An arginine on one of the target's helices stands out at this site, beside a patch of leucines edged with charged and polar side chains. The target is a nucleic acid-binding protein from Cyanophyceae, possibly a single domain of it, and the binder is a 68-residue helical miniprotein.

Here is the target: MIVVSNTSPINNLASVNQLNLLQQLYESIIIPEAVYRELTTVPVAGSQEVQTLSWFKKQNITNTKLVENLNLEVDRGEAKAITLALEINAELLLIDERLGRIVASRLGIEFTGVLGVLLEAKSKGLIAQVKPLLDHLRISGFWMREQLYNQVLNLANE

And here is the starting binder: DKKEEDIEYDKKRVKKALKDNIPKEKAEEIYKTFIVKLKEKIKEVKEENFTKEIYLFSLEFLHEKLKN

The two are predicted to dock like this:
Amino acid sequence: MIVVSNTSPINNLASVNQLNLLQQLYESIIIPEAVYRELTTVPVAGSQEVQTLSWFKKQNITNTKLVENLNLEVDRGEAKAITLALEINAELLLIDERLGRIVASRLGIEFTGVLGVLLEAKSKGLIAQVKPLLDHLRISGFWMREQLYNQVLNLANE
Amino acid sequence: DKKEEDIEYDKKRVKKALKDNIPKEKAEEIYKTFIVKLKEKIKEVKEENFTKEIYLFSLEFLHEKLKN
């Protein structure tokens, strides 16, 4: 399965000590060079892991024109992740940002985010409960409306 | 109609981007050119790729007009 990730899902899963769920669900994660630099230039959650874990694979993009076109709509990091997903025919893009998800949708790219990863992980028995991880994400600064929080718990049967 | 909704969405996006970045008179002229070219592009696009192809077309058009 070809999976590309933007920075935010990696940072968010790392902040709740669940980064290994990505390997368990998808085997390997491909990240653009720009995502690698975002995670490794400063000490953030996930920085050490993308440098040391063999199932993170760095890959360059070639379609810089598409990046510039998409940068009219989303930030440059998102534009690069979306472009890479198209270039390699990724089966899934991991992305949390609203505008990036809208663009991915219009381009026909399948996507999910940190919340979707947690829901799938519970569905496959990789974690027992989603709620403690949602609460941890909120404390760590991941914003979600109360309605979204409740909807995720409902989908998890919690 | 899904196709009509997609077309209107992209028209509004292009119009706003031109208005925000180009003087009004020139922006209106460029928008008229966009509409002519969009009508031709719509004739070329297959149903299964409609949303993606029209979106990419509008992005390419904007990039060409705004890079100066």
């Amino acid at each position: 399965m070809i999976v590309v990730s933007n920075t935010s899902p990696i940072n968010n899963l790392a902040s709740v000590n669940q980064l290994n769920l990505l390997q368990q669900l998808y085997e390997s994660i491909i990240i653009p060079e720009a995502v690698y630099r975002e995670l490794t230039t400063v000490p953030v959650a996930g920085s050490q892991e993308v440098q040391t874990l063999s199932w993170f694979k760095k890959q360059n993009i070639t379609n810089t024109k598409l990046v510039e076109n998409l940068n009219l709509e989303v930030d440059r990091g998102e534009a690069k992740a979306i472009t890479l997903a198209l270039e390699i025919n990724a089966e899934l893009l991991l992305i949390d940002e609203r505008l990036g998800r809208i663009v991915a949708s219009r381009l026909g790219i399948e996507f999910t985010g940190v919340l979707g990863v947690l829901l799938e992980a519970k569905s496959k028995g990789l974690i027992a409960q989603v709620k403690p991880l949602l609460d941890h994400l909120r404390i760590s600064g991941f914003w979600m409306r109360e309605q979204l929080y409740n909807q995720v718990l409902n989908l998890a049967n919690e | 109609d899904k196709k009509e909704e997609d077309i209107e969405y992209d028209k509004k996006r292009v119009k706003k981007a031109l208005k925000d970045n180009i003087p009004k008179e020139k922006a209106e002229e460029i928008y008229k050119t966009f509409i002519v070219k969009l009508k031709e592009k719509i004739k070329e696009v297959k149903e299964e790729n409609f949303t993606k192809e029209i979106y990419l077309f509008s992005l390419e058009f904007l990039h060409e007009k705004l890079k100066n």

Every structure and ranking here is a prediction about the interface, untested by experiment.

That arginine is target R106. From binder helix 1, D6 and D10 form salt bridges with it and Y9 rests against it, while R13 pairs with target E73. Binder helix 3 lays Y55, L56 and L59 across the patch formed by target L70, V103 and L107, then continues toward target K65, E68 and N69. We compare each variant with the parent sequence, meaning the best design so far.

We begin with L56Y/E64Q. Binder L56 touches target L107, while E64 has no steady partner. This variant ranks far worse, and the binder cannot be placed reliably. Tyrosine may be too bulky for the leucine's space, though we cannot separate that from the lost charge at 64.

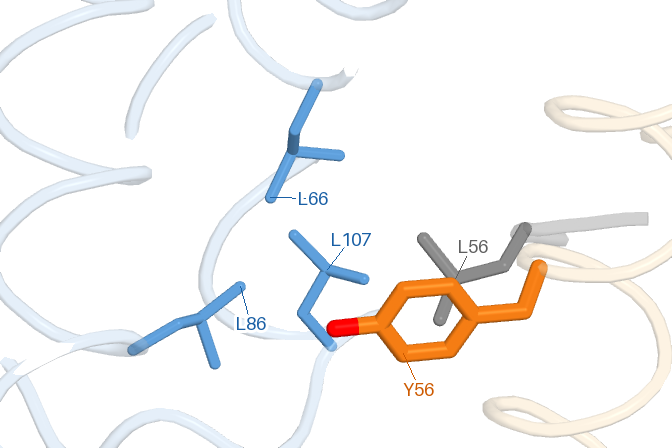
L56Y is shown near target L66, L86 and L107, with the old side chain gray, the new one orange and target residues blue. The close-ups each come from a single predicted structure, whose polar contacts are dashed; the description keeps to bonds found in a majority of the models.

In L59Y/E60M, the leucine being replaced lies against target N69, L70 and E73, and the glutamate pairs with target K65 and hydrogen-bonds to N69. The mutations are predicted to weaken binding sharply. No dependable complex emerges, perhaps because an aromatic ring crowds the middle of the interface.

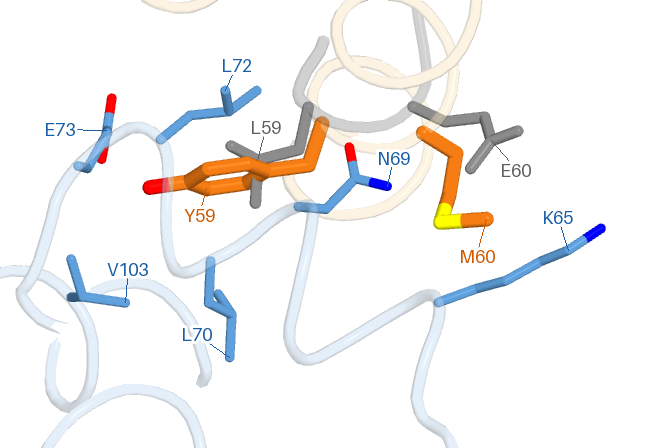
L59Y/E60M appears with target K65, N69, L70, L72, E73 and V103.

L59V/H63V changes that same leucine along with binder H63, which touches target E68 and hydrogen-bonds to N69. It ranks far worse, with no settled binding mode. Valine is short and a poorer helix former than leucine, so both reach and helix stability may suffer.

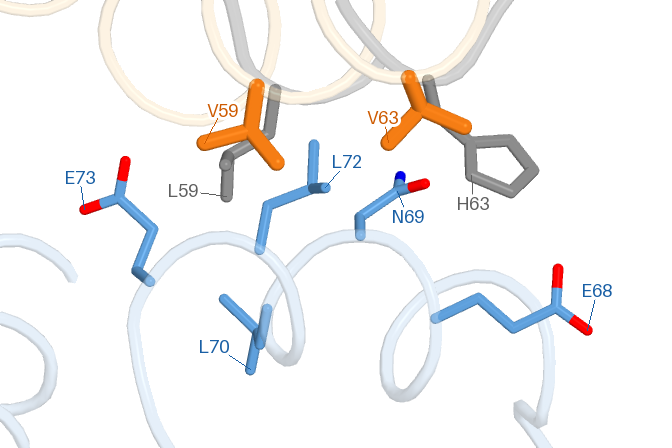
L59V/H63V is drawn beside target E68, N69, L70, L72 and E73.

Now take L62I/H63N. Binder L62 only grazes target L72, and H63 sits against target E68 and N69. This pair is predicted to strengthen binding, and it becomes the parent sequence. Both new side chains meet L72, and N63 keeps the hydrogen bond to N69. Elsewhere, binder K67 gains a salt bridge with E68, while binder E60 loses its hydrogen bond to N69. Better cover for the hydrophobic L72, with a polar partner for N69 retained, plausibly explains the gain.

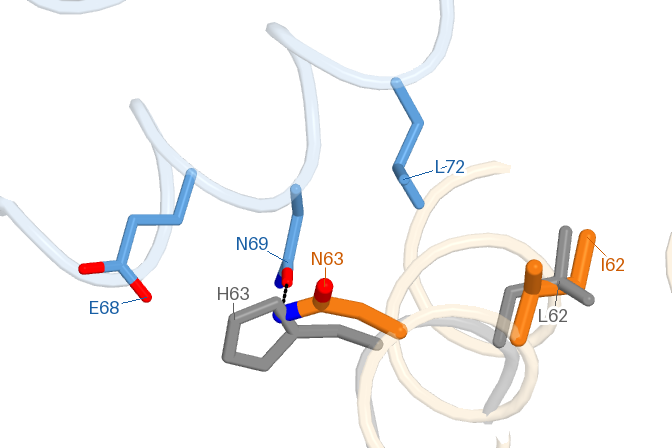
L62I/H63N is shown with target E68, N69 and L72.

D6W/T51Q alters two neighbours of target R106: the aspartate pairs with its charge, and the threonine leans against it. The ranking is much worse, and the binder's position becomes uncertain. Losing an acidic partner for the arginine is a likely contributor.

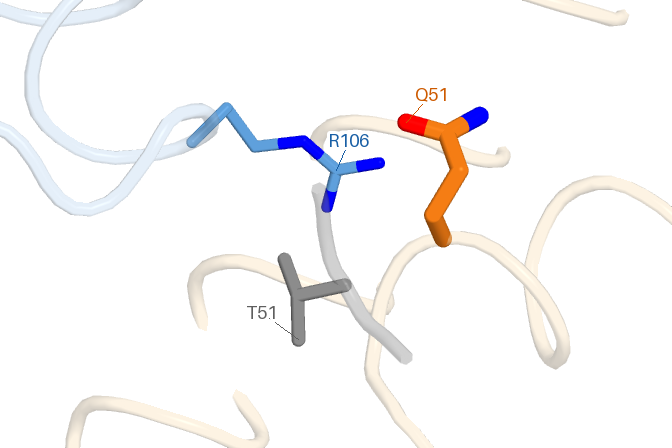
T51Q, overlaid on the parent's pose, appears beside target R106.

What about T51R/E60S? Binder T51 touches target R106, and E60 makes a salt bridge with target K65. Predicted binding weakens greatly. R51 lies against R106, bringing positive charges together, S60 merely brushes target N69, and binder Y55 loses its hydrogen bond and packing with target E73. Those losses together may account for the result, but neither mutation can be blamed alone.

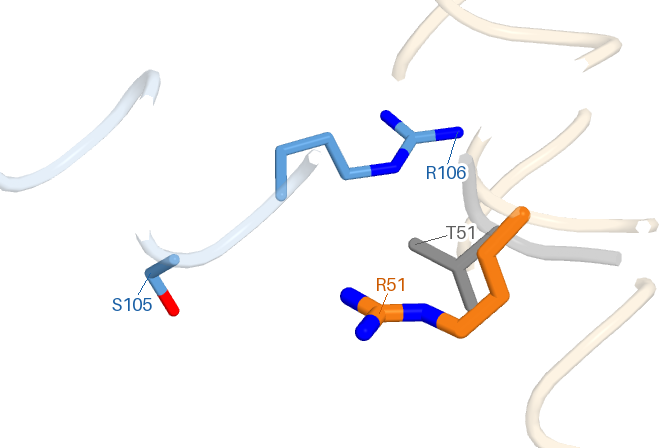
T51R is drawn with target S105 and R106.

In R13K/D20K/E60S, the outgoing R13 and E60 form salt bridges with target E73 and K65 respectively, and D20 has no lasting contact. The variant ranks better, so all three mutations enter the parent sequence. K13 preserves the bridge to E73, K20 stays off the target, and S60 only skims K65 and N69. The contacts do not explain the gain, but evidently the salt bridge from position 60 can be spared here.

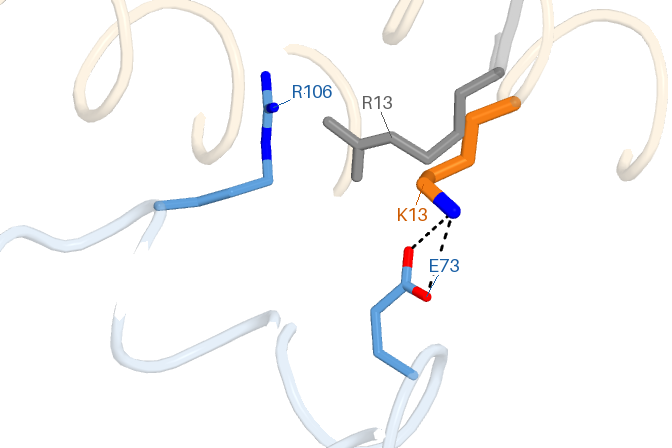
R13K is shown near target E73 and R106.

Y55Q/N63S replaces a tyrosine spanning target E73, R106 and L107, and the asparagine bonded to target N69. It is predicted to weaken binding severely, and no trustworthy arrangement is found. Glutamine probably cannot replace the ring's broad surface, and serine may fall short of N69.

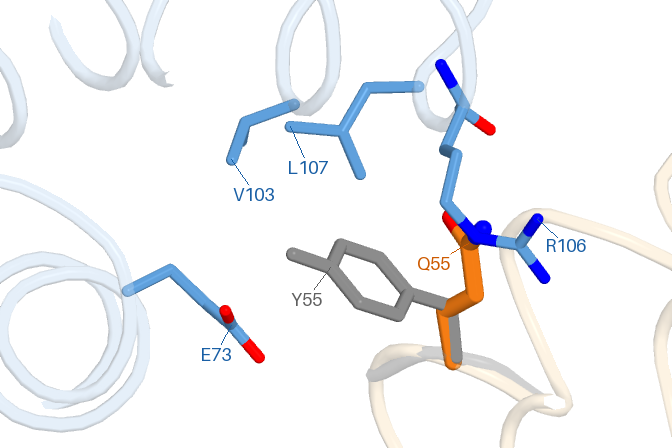
Y55Q, overlaid on the parent's pose, sits among target E73, V103, R106 and L107.

Consider K13E/S60Q, where the lysine pairs with target E73 and the serine hardly reaches target K65 and N69. This one ranks far worse. Q60 does settle against K65, but E13 puts a negative charge beside E73. Repulsion in place of a salt bridge is the likeliest cause.

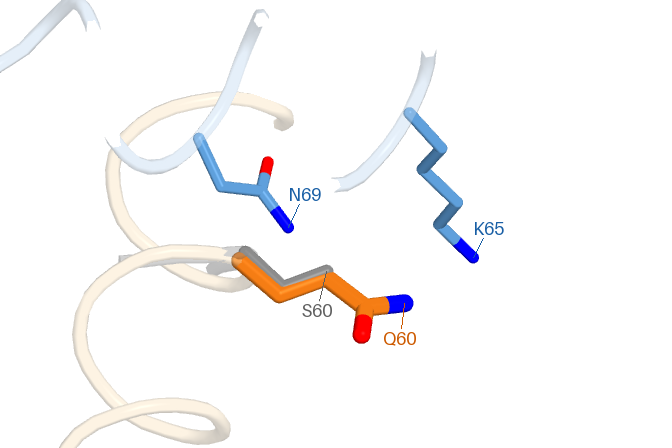
S60Q appears with target K65 and N69.

With D10Y/L56Y, tyrosines replace a salt-bridge partner of target R106 and the leucine touching target L107. The prediction is for much weaker binding, with no reliable placement. Both variants containing L56Y have fared badly, which fits crowding, although the lost aspartate could be enough here.

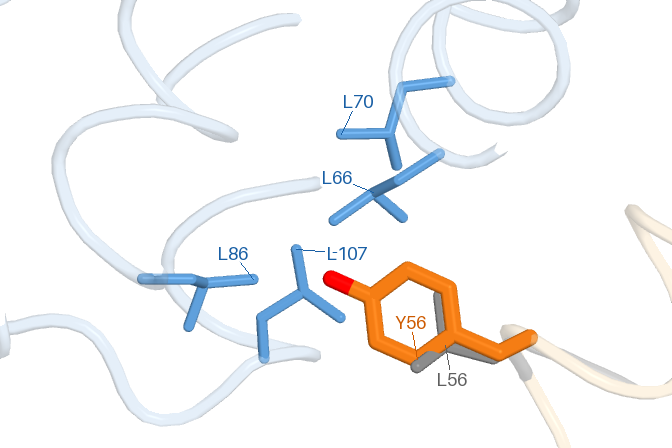
L56Y, overlaid on the parent's pose, is shown with target L66, L70, L86 and L107.

In K52L/L59S, the old lysine rests on target L107, and the old leucine contacts target N69, L72 and E73. The result ranks far worse, and the docking is unresolved. Serine presumably leaves that surface poorly covered. Tyrosine, valine and serine at 59 all accompany large losses, suggesting a close fit for leucine, though each came with another mutation.

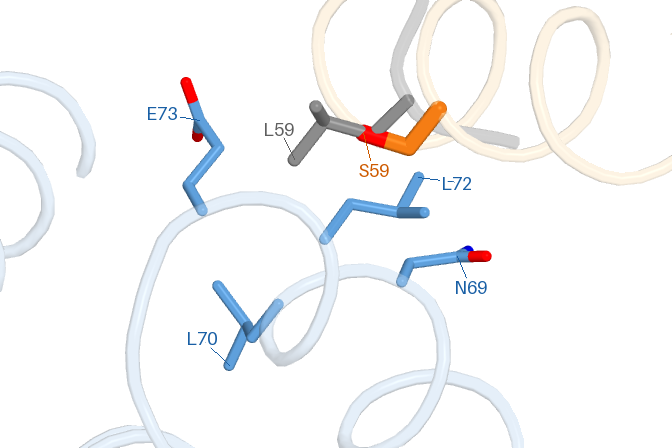
L59S is drawn among target N69, L70, L72 and E73.

D10Y/S60K again changes the aspartate paired with target R106, now with the serine lying loosely by target K65 and N69. Binding is predicted to weaken markedly, and the complex has no well-defined geometry. Both D10Y variants remove the same salt bridge, a plausible shared cause, and K60 might also repel K65.

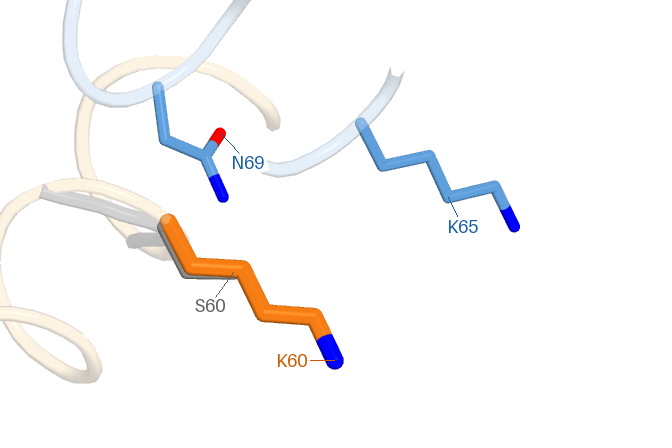
S60K is shown beside target K65 and N69.

K13R/I62S/N63M changes the binder's partners for target E73, L72 and N69, in that order. It ranks much worse. R13 keeps the salt bridge, but S62 scarcely reaches L72, and M63 touches target E68, N69 and L72 without the hydrogen bond. Binder D6 gains a backbone hydrogen bond with target R106, and Y9 meets target I102. The losses at 62 and 63 seem to outweigh these additions.

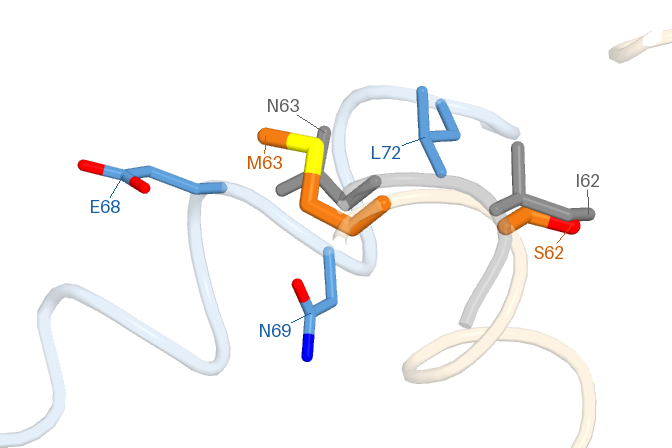
I62S/N63M appears with target E68, N69 and L72.

Next is L56E/S60Y, at the leucine against target L107 and the serine near target K65 and N69. A large weakening of binding is predicted, and the binder finds no convincing position. Placing a carboxylate against a hydrophobic patch is probably costly, and tyrosine may add crowding.

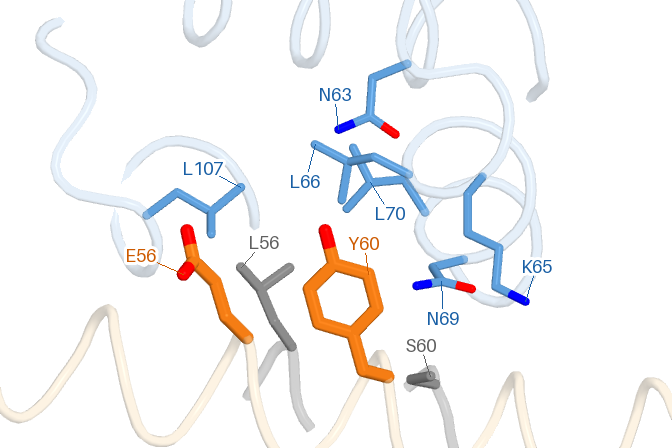
L56E/S60Y is drawn with the target's own N63, K65, L66, N69, L70 and L107.

T33E/T51R replaces a helix 2 threonine with no regular target contact and the threonine touching target R106. This variant ranks better and becomes the parent sequence. E33 stays out of the interface, while R51 lies against R106 despite their like charges. Arginines can stack, but T51R also appeared in a variant that ranked far worse. Its effect may depend on the surrounding sequence, or E33 may help indirectly; the contacts do not settle it.

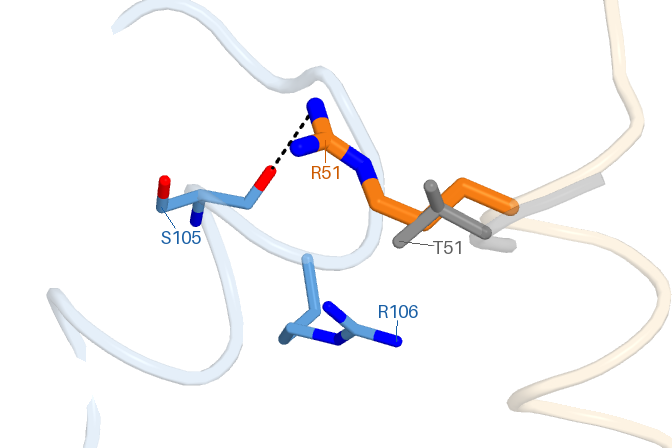
T51R is shown beside target S105 and R106.

I22L/I42A changes a loop residue and a helix 2 residue, neither in steady contact with the target. The ranking is essentially unchanged, so the parent sequence stays. The new side chains also remain off the target. Binder N63 gains contact with target L72 and a hydrogen bond to the backbone of target E68, apparently to little net effect.

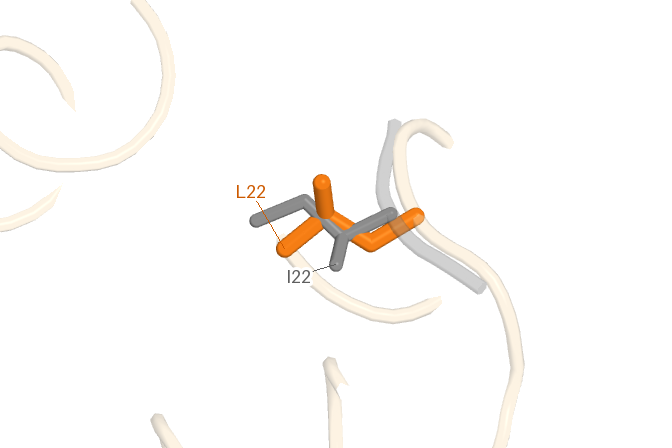
I22L is shown with no target residue near enough to draw.

K13Y/N63F puts aromatic rings in place of the lysine paired with target E73 and the asparagine bonded to target N69. It is predicted to weaken binding greatly, leaving no credible docked structure. The likely reason is that tyrosine lacks the positive charge and phenylalanine's side chain cannot make the hydrogen bond.

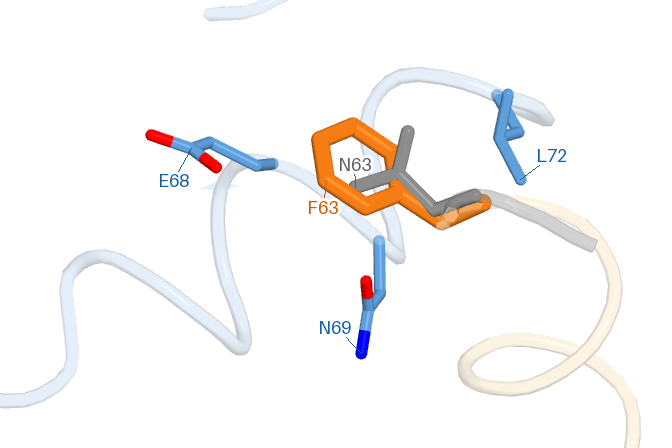
N63F appears with target E68, N69 and L72.

The best design overall therefore carries R13K/D20K/T33E/T51R/E60S/L62I/H63N. It ranks far better than the start, and its interface is predicted with confidence.

Here is its sequence: DKKEEDIEYDKKKVKKALKKNIPKEKAEEIYKEFIVKLKEKIKEVKEENFRKEIYLFSLSFINEKLKN

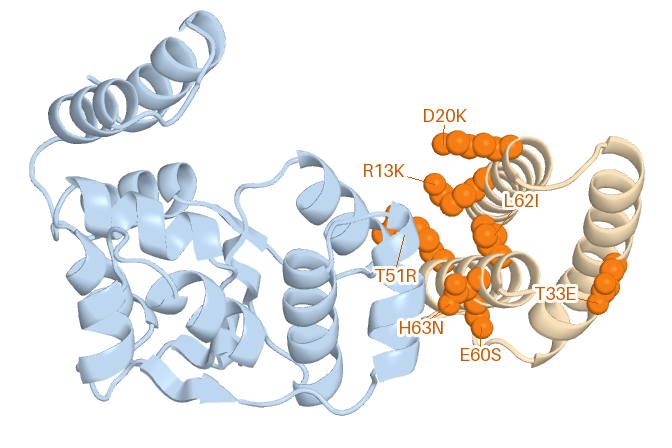
The whole final complex shows the target in pale blue and the binder in pale orange, with side chains that differ from the start as orange spheres.

So what does this target want? The mutations always came in groups, so the lessons for single positions are inferences. The predictions favor acidic side chains at binder positions 6 and 10 around target R106, with Y9 alongside, and lysine or arginine at 13 facing target E73. On helix 3 they favor tyrosine at 55, leucines at 56 and 59 over the hydrophobic patch, isoleucine at 62 against target L72, and a compact hydrogen-bonding residue such as asparagine at 63 for target N69.

At the rim, binder E64 and K67 pair with target K65 and E68 in the final model, while serine at 60 and arginine at 51 are acceptable in some sequence backgrounds. The predictions disfavor trading the charged partners of R106 and E73 for aromatics, putting an acid at 13, stripping the ring from 55, changing the size or polarity of the central leucines, and making 63 purely hydrophobic.